# Mutating an antibody Fv against a RalGPS1-like protein

The target is Ras-specific guanine nucleotide-releasing factor RalGPS1-like from Boreoeutheria, possibly a single domain of it.

Target sequence (residues written without a prefix): MEGPLRRKTLLKEGRKPALASWSRYWVILSGSTLLYYGAKSLRGTDRKHYKSTPGKKVSIVGWMVQLPDDPEHPDIFQLNNPEKGNVYKFQTGSRFHAILWHKHLDDACKSNRPQ

Starting Fv (heavy chain H: and light chain L:, each numbered sequentially): VH: EVQLQESGPSLVKPSQTLSLTCSVTGDSVSSDVWSWIRKFPGNKLEYMGYIYLSGSSDYHPSLKSRISITRDTSKNQHYLQLSSVTTEDTATYYCANLTLQYWGEGTLVTVSA VL: DIVLTQSPATLSVTPGDSVSLSCRASQSVNNYLHWYQQKSHESPRLLIKYTSTLESGIPSRFSGSGSGTDFTLSINSVETEDFGMYFCQQTGQDSLTFGGGTKLEIK

Predicted complex (target, then binder):
Amino acid sequence: MEGPLRRKTLLKEGRKPALASWSRYWVILSGSTLLYYGAKSLRGTDRKHYKSTPGKKVSIVGWMVQLPDDPEHPDIFQLNNPEKGNVYKFQTGSRFHAILWHKHLDDACKSNRPQ
Amino acid sequence: EVQLQESGPSLVKPSQTLSLTCSVTGDSVSSDVWSWIRKFPGNKLEYMGYIYLSGSSDYHPSLKSRISITRDTSKNQHYLQLSSVTTEDTATYYCANLTLQYWGEGTLVTVSA
Amino acid sequence: DIVLTQSPATLSVTPGDSVSLSCRASQSVNNYLHWYQQKSHESPRLLIKYTSTLESGIPSRFSGSGSGTDFTLSINSVETEDFGMYFCQQTGQDSLTFGGGTKLEIK
Repeated sequence: MEGPLRRKTLLKEGRKPALASWSRYWVILSGSTLLYYGAKSLRGTDRKHYKSTPGKKVSIVGWMVQLPDDPEHPDIFQLNNPEKGNVYKFQTGSRFHAILWHKHLDDACKSNRPQ
Repeated sequence: EVQLQESGPSLVKPSQTLSLTCSVTGDSVSSDVWSWIRKFPGNKLEYMGYIYLSGSSDYHPSLKSRISITRDTSKNQHYLQLSSVTTEDTATYYCANLTLQYWGEGTLVTVSA
Repeated sequence: DIVLTQSPATLSVTPGDSVSLSCRASQSVNNYLHWYQQKSHESPRLLIKYTSTLESGIPSRFSGSGSGTDFTLSINSVETEDFGMYFCQQTGQDSLTFGGGTKLEIK
């Protein structure tokens, strides 16, 4: 699962950041790891508009993902790291992709978890 | 391997409610997003709606007032209800997953007096 | 809603021919364009996702190209099992839509 996402940090270590803004990434979900590739340009959603090497690699095992029911913003999902108290809002560009990312991230957050 | 099977009546009278069942095997109904699609005479395909992992549903705007998609996790099934049908609702109905990778066999529903 | 216009409506070919099927969107769908095959008395089968990504288990004679509003499904050396209906579908907007289909028939 991969594609262009915009991310905003809602909480960092349980606290609201002083300035919350949208950042553009190409994001790859590989197993239970998110790879973030920062944008090279102000616009454009093709892979070429993003850096060739990842700026961040993050395991999301044990994280939680939510699909908010907000008709004014149908294209968002939230990703929570409960261990650190980090909360991120993601903008996908369509309701379909918000649902698709939610499904894949939900699976990845639960990876290697016996239930 | 995921398998989907539609079941329900093949004939429904106008103004009645069309009710279909999708039985899921090879996966849990609560572990994916499931959708309903119909194919009209003349090969026109229409996406009807889906049911989320949470059990909430979302619908095509043209159907909102008369469609319901629900599930029963104990039976591993999800359901389509379409109320106030007319002859224009005659179609082959399919259940599928979100990405339309897995499809049921389809069931023809005729709406006729 | 985004209208997907497929052309031609019908394409008659001899096995071994190479063909291209067109799908045009009324506005840009980026690369969020997918292709399905439906044979008589069968359910649709996903062939290509995101314009050019071949679904697992689909023969390599199928390929997809295009971007934005203009997309092409190509079949290199058509086999008798390939005839049937072909549909494009978009996921770039909130309302999912399908094209009207192209019938591929053996001459």

Every structure and binding outcome here comes from computation, not measurement.

1. What happens when the starting design takes H:Tyr50Lys and L:Leu96Asn? It ranks far lower. H:Tyr50 in CDR-H2 originally rests against Ile99, and L:Leu96 in CDR-L3 against Phe96, both on a target helix. The mutant cannot be placed reliably on the target. Charged and polar side chains probably suit this hydrophobic patch poorly, though either mutation could be responsible.

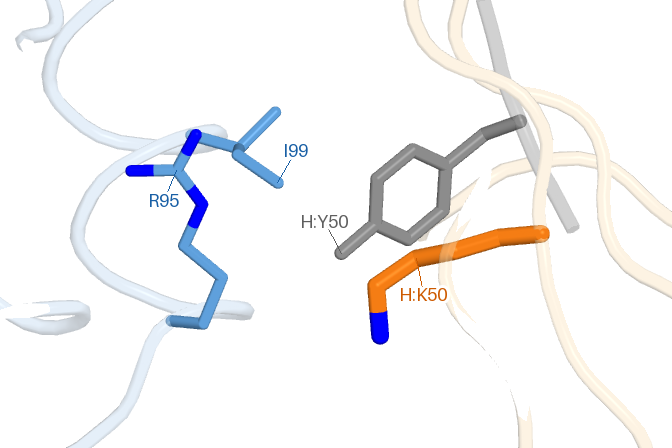
H:Tyr50Lys near Arg95 and Ile99, with the old side chain gray, the new one orange and target residues blue. The close-ups each come from a single predicted structure, whose polar contacts are dashed; the text counts only contacts that most of the models share.

2. Do H:Asp32Glu and H:Val33Tyr, both in CDR-H1, make a difference? Computed binding is essentially unchanged, so the starting design stays. The longer acid turns a simple contact with Lys103 into a salt bridge, and the tyrosine reaches Lys103 as well as Ile99. However, H:Leu98 loses Ile99, which may offset these gains.

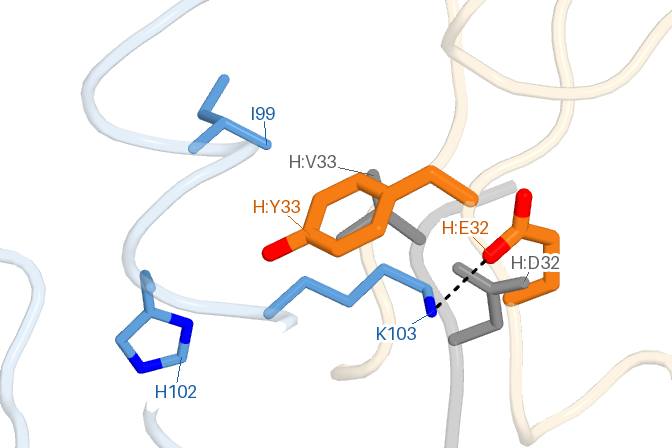
H:Val33Tyr and H:Asp32Glu with Ile99, His102 and Lys103.

3. How does a design with H:Leu98Phe, L:Asn31Ser, L:Thr51Ile and L:Gln93Gly fare? It ranks higher and becomes the best design so far, carrying all four forward. In CDR-H3, the leucine touches Phe96, Ile99 and Leu100, while its replacement touches the first two. Light positions 31 and 51 make no lasting contact before or after, and position 93 only grazes Ser94. L:Tyr32 gains a hydrogen bond to the Thr92 backbone. An aromatic ring may fit well beside Phe96, but no single mutation can be credited.

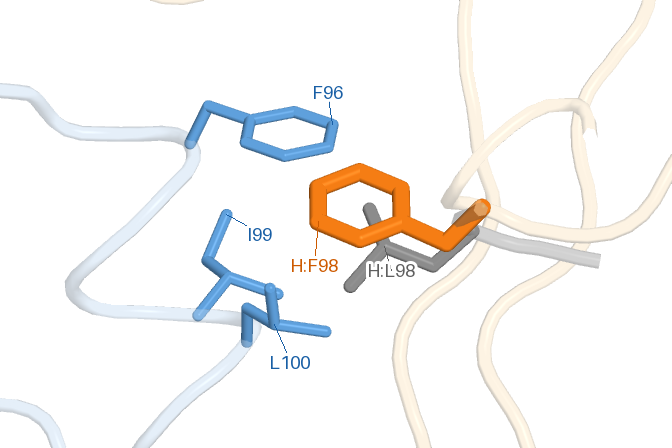
H:Leu98Phe with Phe96, Ile99 and Leu100.

4. What do H:Val33Ile and H:Tyr52Phe bring? The pair is predicted to be harmless, with no real gain, and is not kept. Isoleucine firms up valine's faint contact with Lys103, and phenylalanine lies against Ile99 as tyrosine does. L:Ser31 also picks up Thr45. The hydroxyl of H:Tyr52 seems dispensable in this setting.

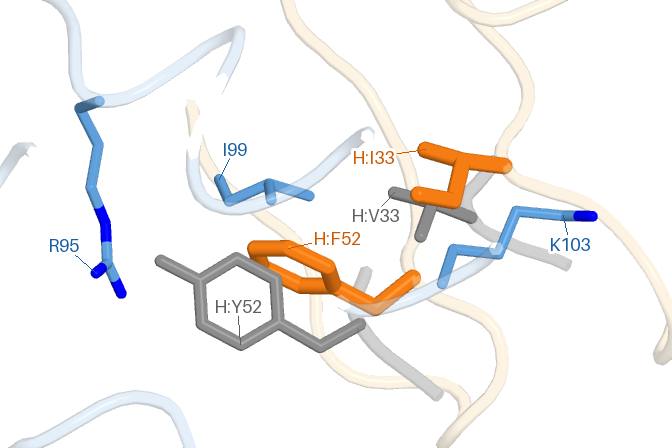
H:Tyr52Phe and H:Val33Ile with Arg95, Ile99 and Lys103.

5. Where do H:Asp32Thr, H:Leu53Val, L:Tyr32Phe and L:Thr91Ile leave the design? Computed binding goes down sharply. Both light-chain mutations remove a hydroxyl, costing the hydrogen bonds from L:Tyr32 to the Thr92 backbone and from L:Thr91 to His97. H:Val53 still meets Lys103, but H:Thr32 hardly does. The lost polar contacts plausibly matter, despite new hydrogen bonds from H:Ser31 to Lys103 and L:Tyr50 to His97.

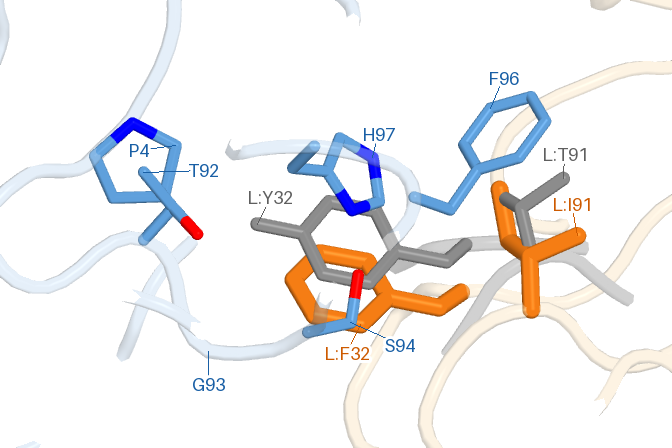
L:Tyr32Phe and L:Thr91Ile with Pro4, Thr92, Gly93, Ser94, Phe96 and His97.

6. What is the effect of H:Ser31Asn, H:Val33Ala, H:Leu53Phe and L:Leu96His? Together they are predicted to be very harmful, and no dependable binding arrangement emerges. Beforehand, the three heavy-chain residues lie near Lys103, with H:Leu53 in firm contact, and L:Leu96 meets Phe96. As in design 1, a more polar residue at light position 96 is a suspect, but the other mutations may contribute.

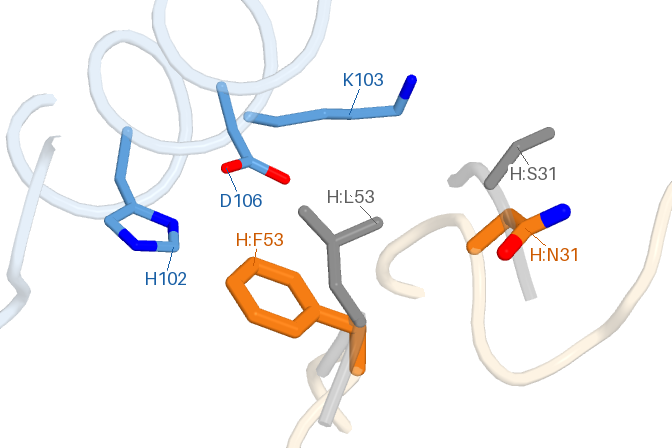
H:Leu53Phe and H:Ser31Asn with His102, Lys103 and Asp106.

7. How does H:Tyr52Phe do alongside L:Leu96Met? This design ranks lower. The two positions keep their respective partners, Ile99 and Phe96. Elsewhere, H:Asp58 gains a salt bridge with Arg95 and L:Tyr50 a hydrogen bond to His97, so the contacts do not explain the decline.

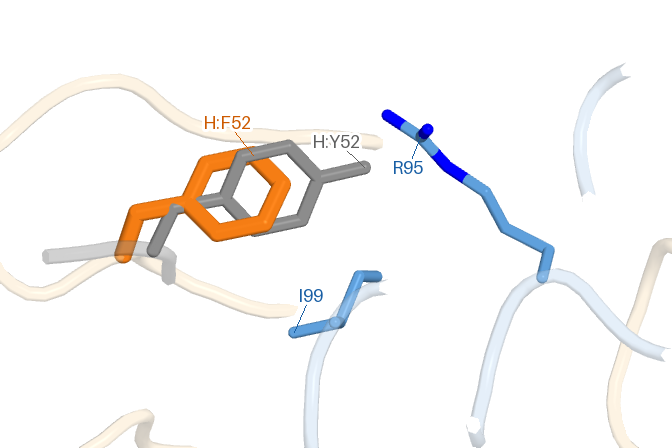
H:Tyr52Phe with Arg95 and Ile99.

8. Do H:Asp32Asn and H:Leu53Ile change anything? The ranking holds about level, and design 3 remains the best design so far. Isoleucine preserves leucine's contact with Lys103, while the neutral asparagine only brushes that lysine. A negative charge at heavy position 32 appears not to be essential.

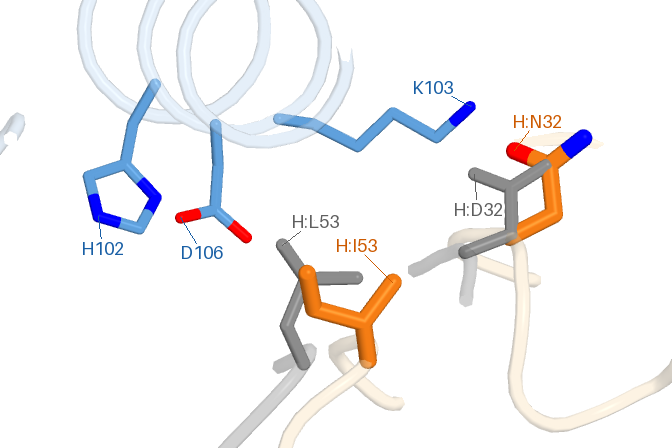
H:Leu53Ile and H:Asp32Asn with His102, Lys103 and Asp106.

9. What follows from H:Asp32Gln, L:Tyr50Glu, L:Thr91Tyr and L:Gly93Asn? Computed binding goes down. H:Gln32 loses Lys103, and L:Glu50 in CDR-L2 loses the tyrosine's contact with His97. The bulky L:Tyr91 reaches Phe96, His97 and Leu100 but gives up the backbone hydrogen bond to Ser94, while L:Asn93 skims His97 instead of Ser94. The Fv shifts, separating H:Leu53 from Lys103, H:Thr99 from Leu100 and L:Tyr32 from its hydrogen bond with Thr92. A large ring at light position 91 may be hard to accommodate.

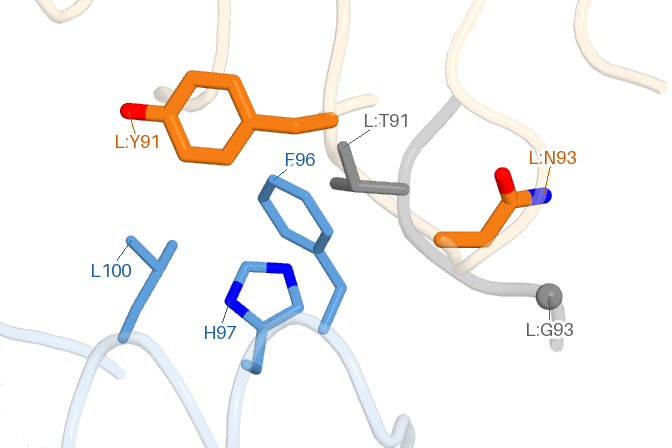
L:Thr91Tyr and L:Gly93Asn with Phe96, His97 and Leu100.

10. What about H:Asp32Asn, H:Phe98Leu, L:Gly92Ser and L:Gly93Gln? The set is predicted to be harmful. The restored H:Leu98 touches Phe96 and Leu100 rather than Phe96 and Ile99, and contact with Lys103 fades at heavy position 32. Light positions 92 and 93 stay marginal, near Ser94. Since this reverses two mutations from design 3, and H:Asp32Asn is tolerated in design 8, the phenylalanine or the flexible glycines probably have value.

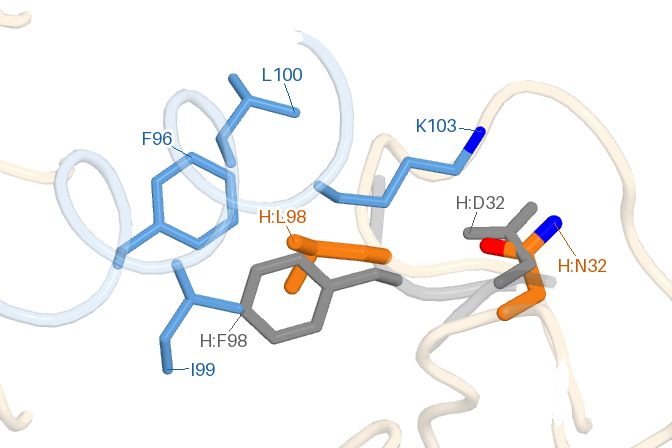
H:Phe98Leu and H:Asp32Asn with Phe96, Ile99, Leu100 and Lys103.

11. How does the Fv respond to H:Ser31Asp and L:Thr91Met? It ranks much lower. H:Asp31 loses serine's slight contact with Lys103. L:Met91 bonds to His97 through its backbone but gives up threonine's contacts with Ser94 and Phe96. The Fv moves, taking H:Asp32 and H:Leu53 off Lys103 and breaking the L:Tyr32 bond to Thr92. Again, a larger residue at light position 91 is a plausible cause.

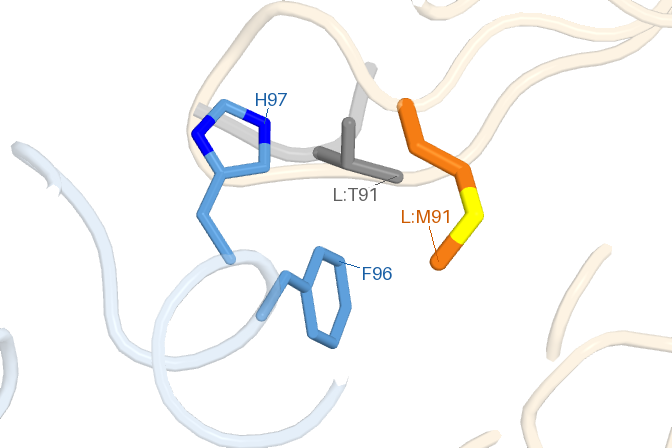
L:Thr91Met with Phe96 and His97.

12. What do H:Ser31Gly and L:Leu96Phe do? Computed binding drops steeply. Heavy position 31 still just grazes Lys103, and light position 96 still meets Phe96, so the contacts offer no clear reason. A rigid ring may fit this spot less well than leucine, or glycine may loosen CDR-H1.

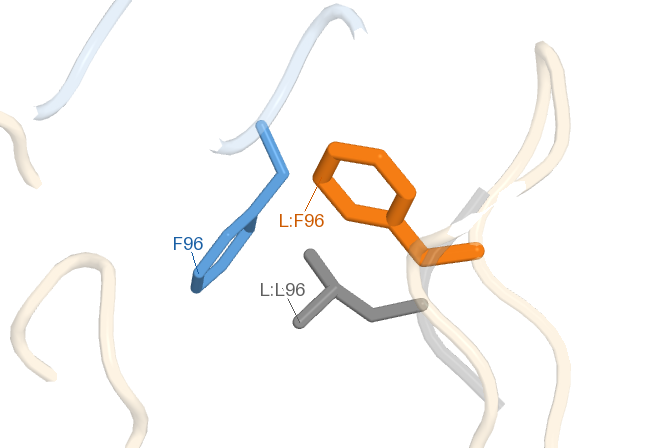
L:Leu96Phe with Phe96.

13. What results from H:Thr99Leu with L:Leu96Met? Computed binding goes up, making this the best design so far, and both mutations are kept. Heavy position 99 in CDR-H3 still contacts Leu100, now with a wholly nonpolar side chain, and methionine keeps the contact with Phe96. L:Tyr32 gains packing against Pro4 and Thr92, and L:Ser31 against Thr45, while L:Thr91 loses Phe96. Because L:Leu96Met also appears in the lower-ranking design 7, the new leucine is the likelier contributor, though it is not tested alone.

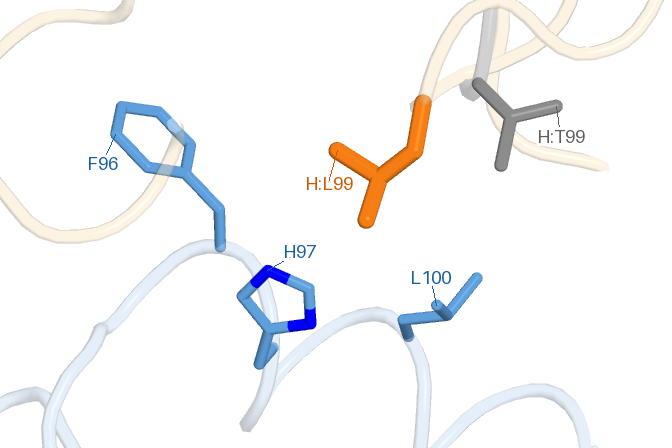
H:Thr99Leu with Phe96, His97 and Leu100.

14. How do H:Phe98Gln, L:Lys49Leu, L:Tyr50Phe and L:Ser52Asn compare? They are predicted to be strongly harmful. In design 13, L:Tyr50 hydrogen-bonds to the Glu2 backbone and lies against Glu2, Gly3, Pro4 and Trp26 in the target's strands, as well as His97. Phenylalanine retains only His97. L:Asn52 loses serine's hydrogen bond to Asp46, framework residue L:Leu49 loses lysine's faint contact with Glu2, and H:Gln98 loses Ile99. The CDR-L2 hydroxyls probably help anchor this side of the interface, though a polar residue facing the helix may also hurt.

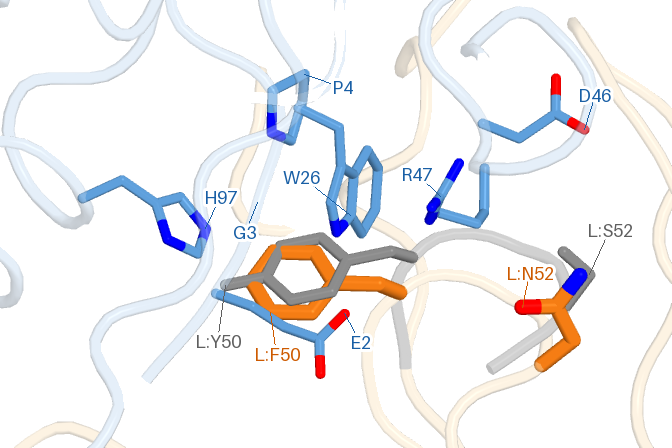
L:Tyr50Phe and L:Ser52Asn with Glu2, Gly3, Pro4, Trp26, Asp46, Arg47 and His97.

15. What is predicted for L:Tyr50Glu with L:Thr91Leu? The design ranks far lower, and its position on the target is too uncertain to assign contacts. It gives up both the tyrosine spanning the strands and His97, and the threonine that hydrogen-bonds to Ser94 and His97. Glutamate may be repelled by Glu2, and leucine has no hydroxyl to offer His97.

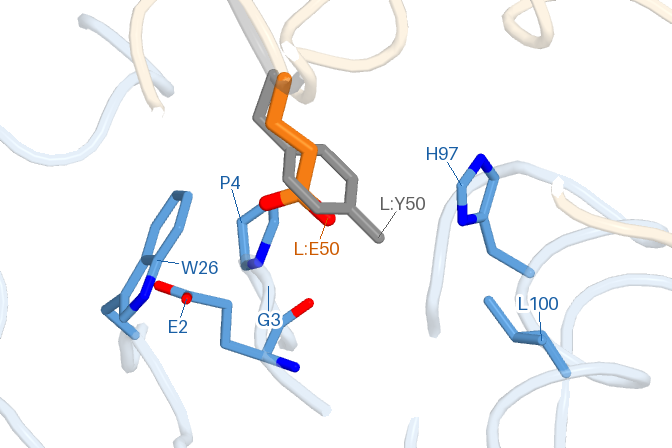
L:Tyr50Glu laid onto the earlier design's pose, with Glu2, Gly3, Pro4, Trp26, His97 and Leu100.

16. What comes of H:Asp32Tyr and H:Tyr52His? Computed binding goes down by a wide margin. H:Tyr32 scarcely reaches Lys103, which the aspartate contacts. H:His52 loses tyrosine's hydrogen bond to His102 and most of its contact with Ile99. H:Phe98 also loses Leu100, and L:Tyr32 loses Pro4, suggesting a looser fit overall. Either mutation could be the cause.

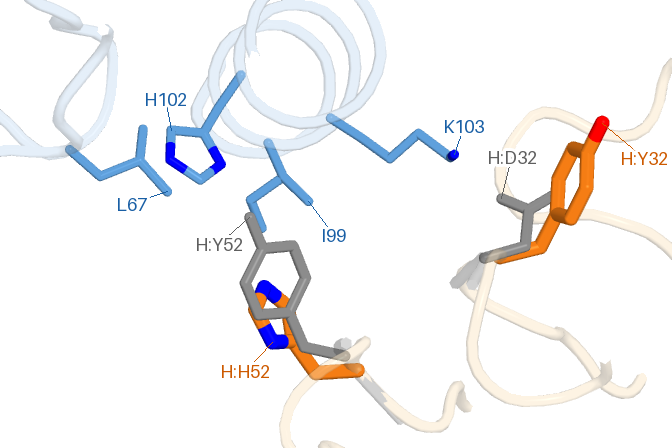
H:Tyr52His and H:Asp32Tyr with Leu67, Ile99, His102 and Lys103.

17. And if H:Tyr52His is paired with L:Asn30Asp? This pair is predicted to be helpful, and both enter the new best design so far. Histidine again gives up His102 and only brushes Ile99. In CDR-L1, aspartate keeps asparagine's slight contact with Thr45 but not with Gly93. These contacts do not explain the gain. The result does point to H:Asp32Tyr as the likelier problem in design 16, unless L:Asp30 is compensating here.

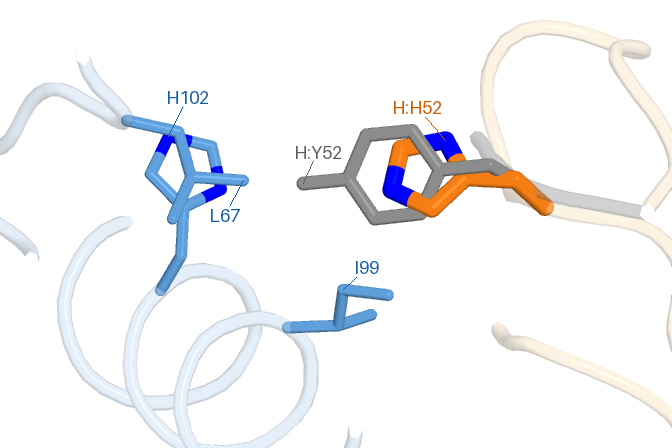
H:Tyr52His with Leu67, Ile99 and His102.

18. How do L:Tyr50Gln and L:Ser52Tyr perform? They rank lower and are not kept. Glutamine only skims Glu2, Pro4 and His97, losing the backbone hydrogen bond and the ring's broad packing. L:Tyr52 touches Asp46 without serine's hydrogen bond, and L:Ile51 loses Asp46. As in design 14, the original side chains seem better matched to this surface.

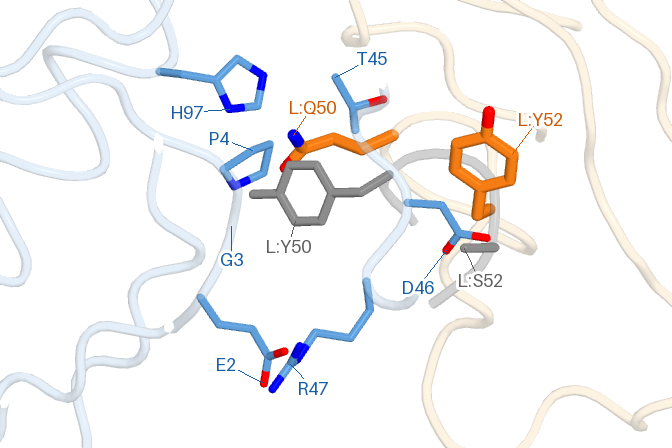
L:Tyr50Gln and L:Ser52Tyr with Glu2, Gly3, Pro4, Thr45, Asp46, Arg47 and His97.

Design 17 is the best overall, ranking far above the start with a confidently predicted interface. It carries H:Tyr52His, H:Leu98Phe, H:Thr99Leu, L:Asn30Asp, L:Asn31Ser, L:Thr51Ile, L:Gln93Gly and L:Leu96Met.

Final sequence: VH: EVQLQESGPSLVKPSQTLSLTCSVTGDSVSSDVWSWIRKFPGNKLEYMGYIHLSGSSDYHPSLKSRISITRDTSKNQHYLQLSSVTTEDTATYYCANFLLQYWGEGTLVTVSA VL: DIVLTQSPATLSVTPGDSVSLSCRASQSVDSYLHWYQQKSHESPRLLIKYISTLESGIPSRFSGSGSGTDFTLSINSVETEDFGMYFCQQTGGDSMTFGGGTKLEIK

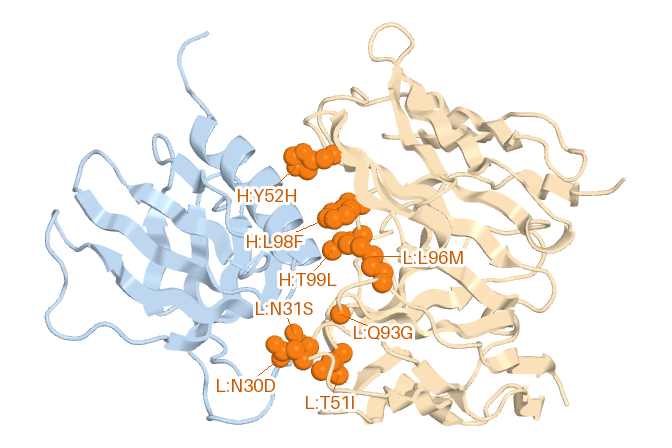
The whole final complex, with the target pale blue, the binder pale orange and side chains that differ from the start as orange spheres.

What does this target want from a binder? The predictions favor hydrophobic cover for Phe96, Ile99 and Leu100 on the helix, supplied by aromatic H:Tyr50 and H:Phe98, aliphatic H:Leu99, and methionine or leucine at light position 96. Around this core they favor hydroxyl-bearing side chains: L:Tyr32 for the Thr92 backbone, L:Tyr50 for the Glu2 backbone and nearby strands, L:Ser52 for Asp46, and a small L:Thr91 for His97. At the edges, H:Asp32 and H:Asp58 form salt bridges with Lys103 and Arg95, and H:Leu53 rests against Lys103. The charge at heavy position 32 seems optional, and heavy position 52 can accept different rings in some combinations.

With the caution that every design changes several residues at once, the predictions argue against polar or aromatic residues at light position 96, larger ones at light position 91, tyrosine at heavy position 32, and replacing L:Tyr32, L:Tyr50 or L:Ser52.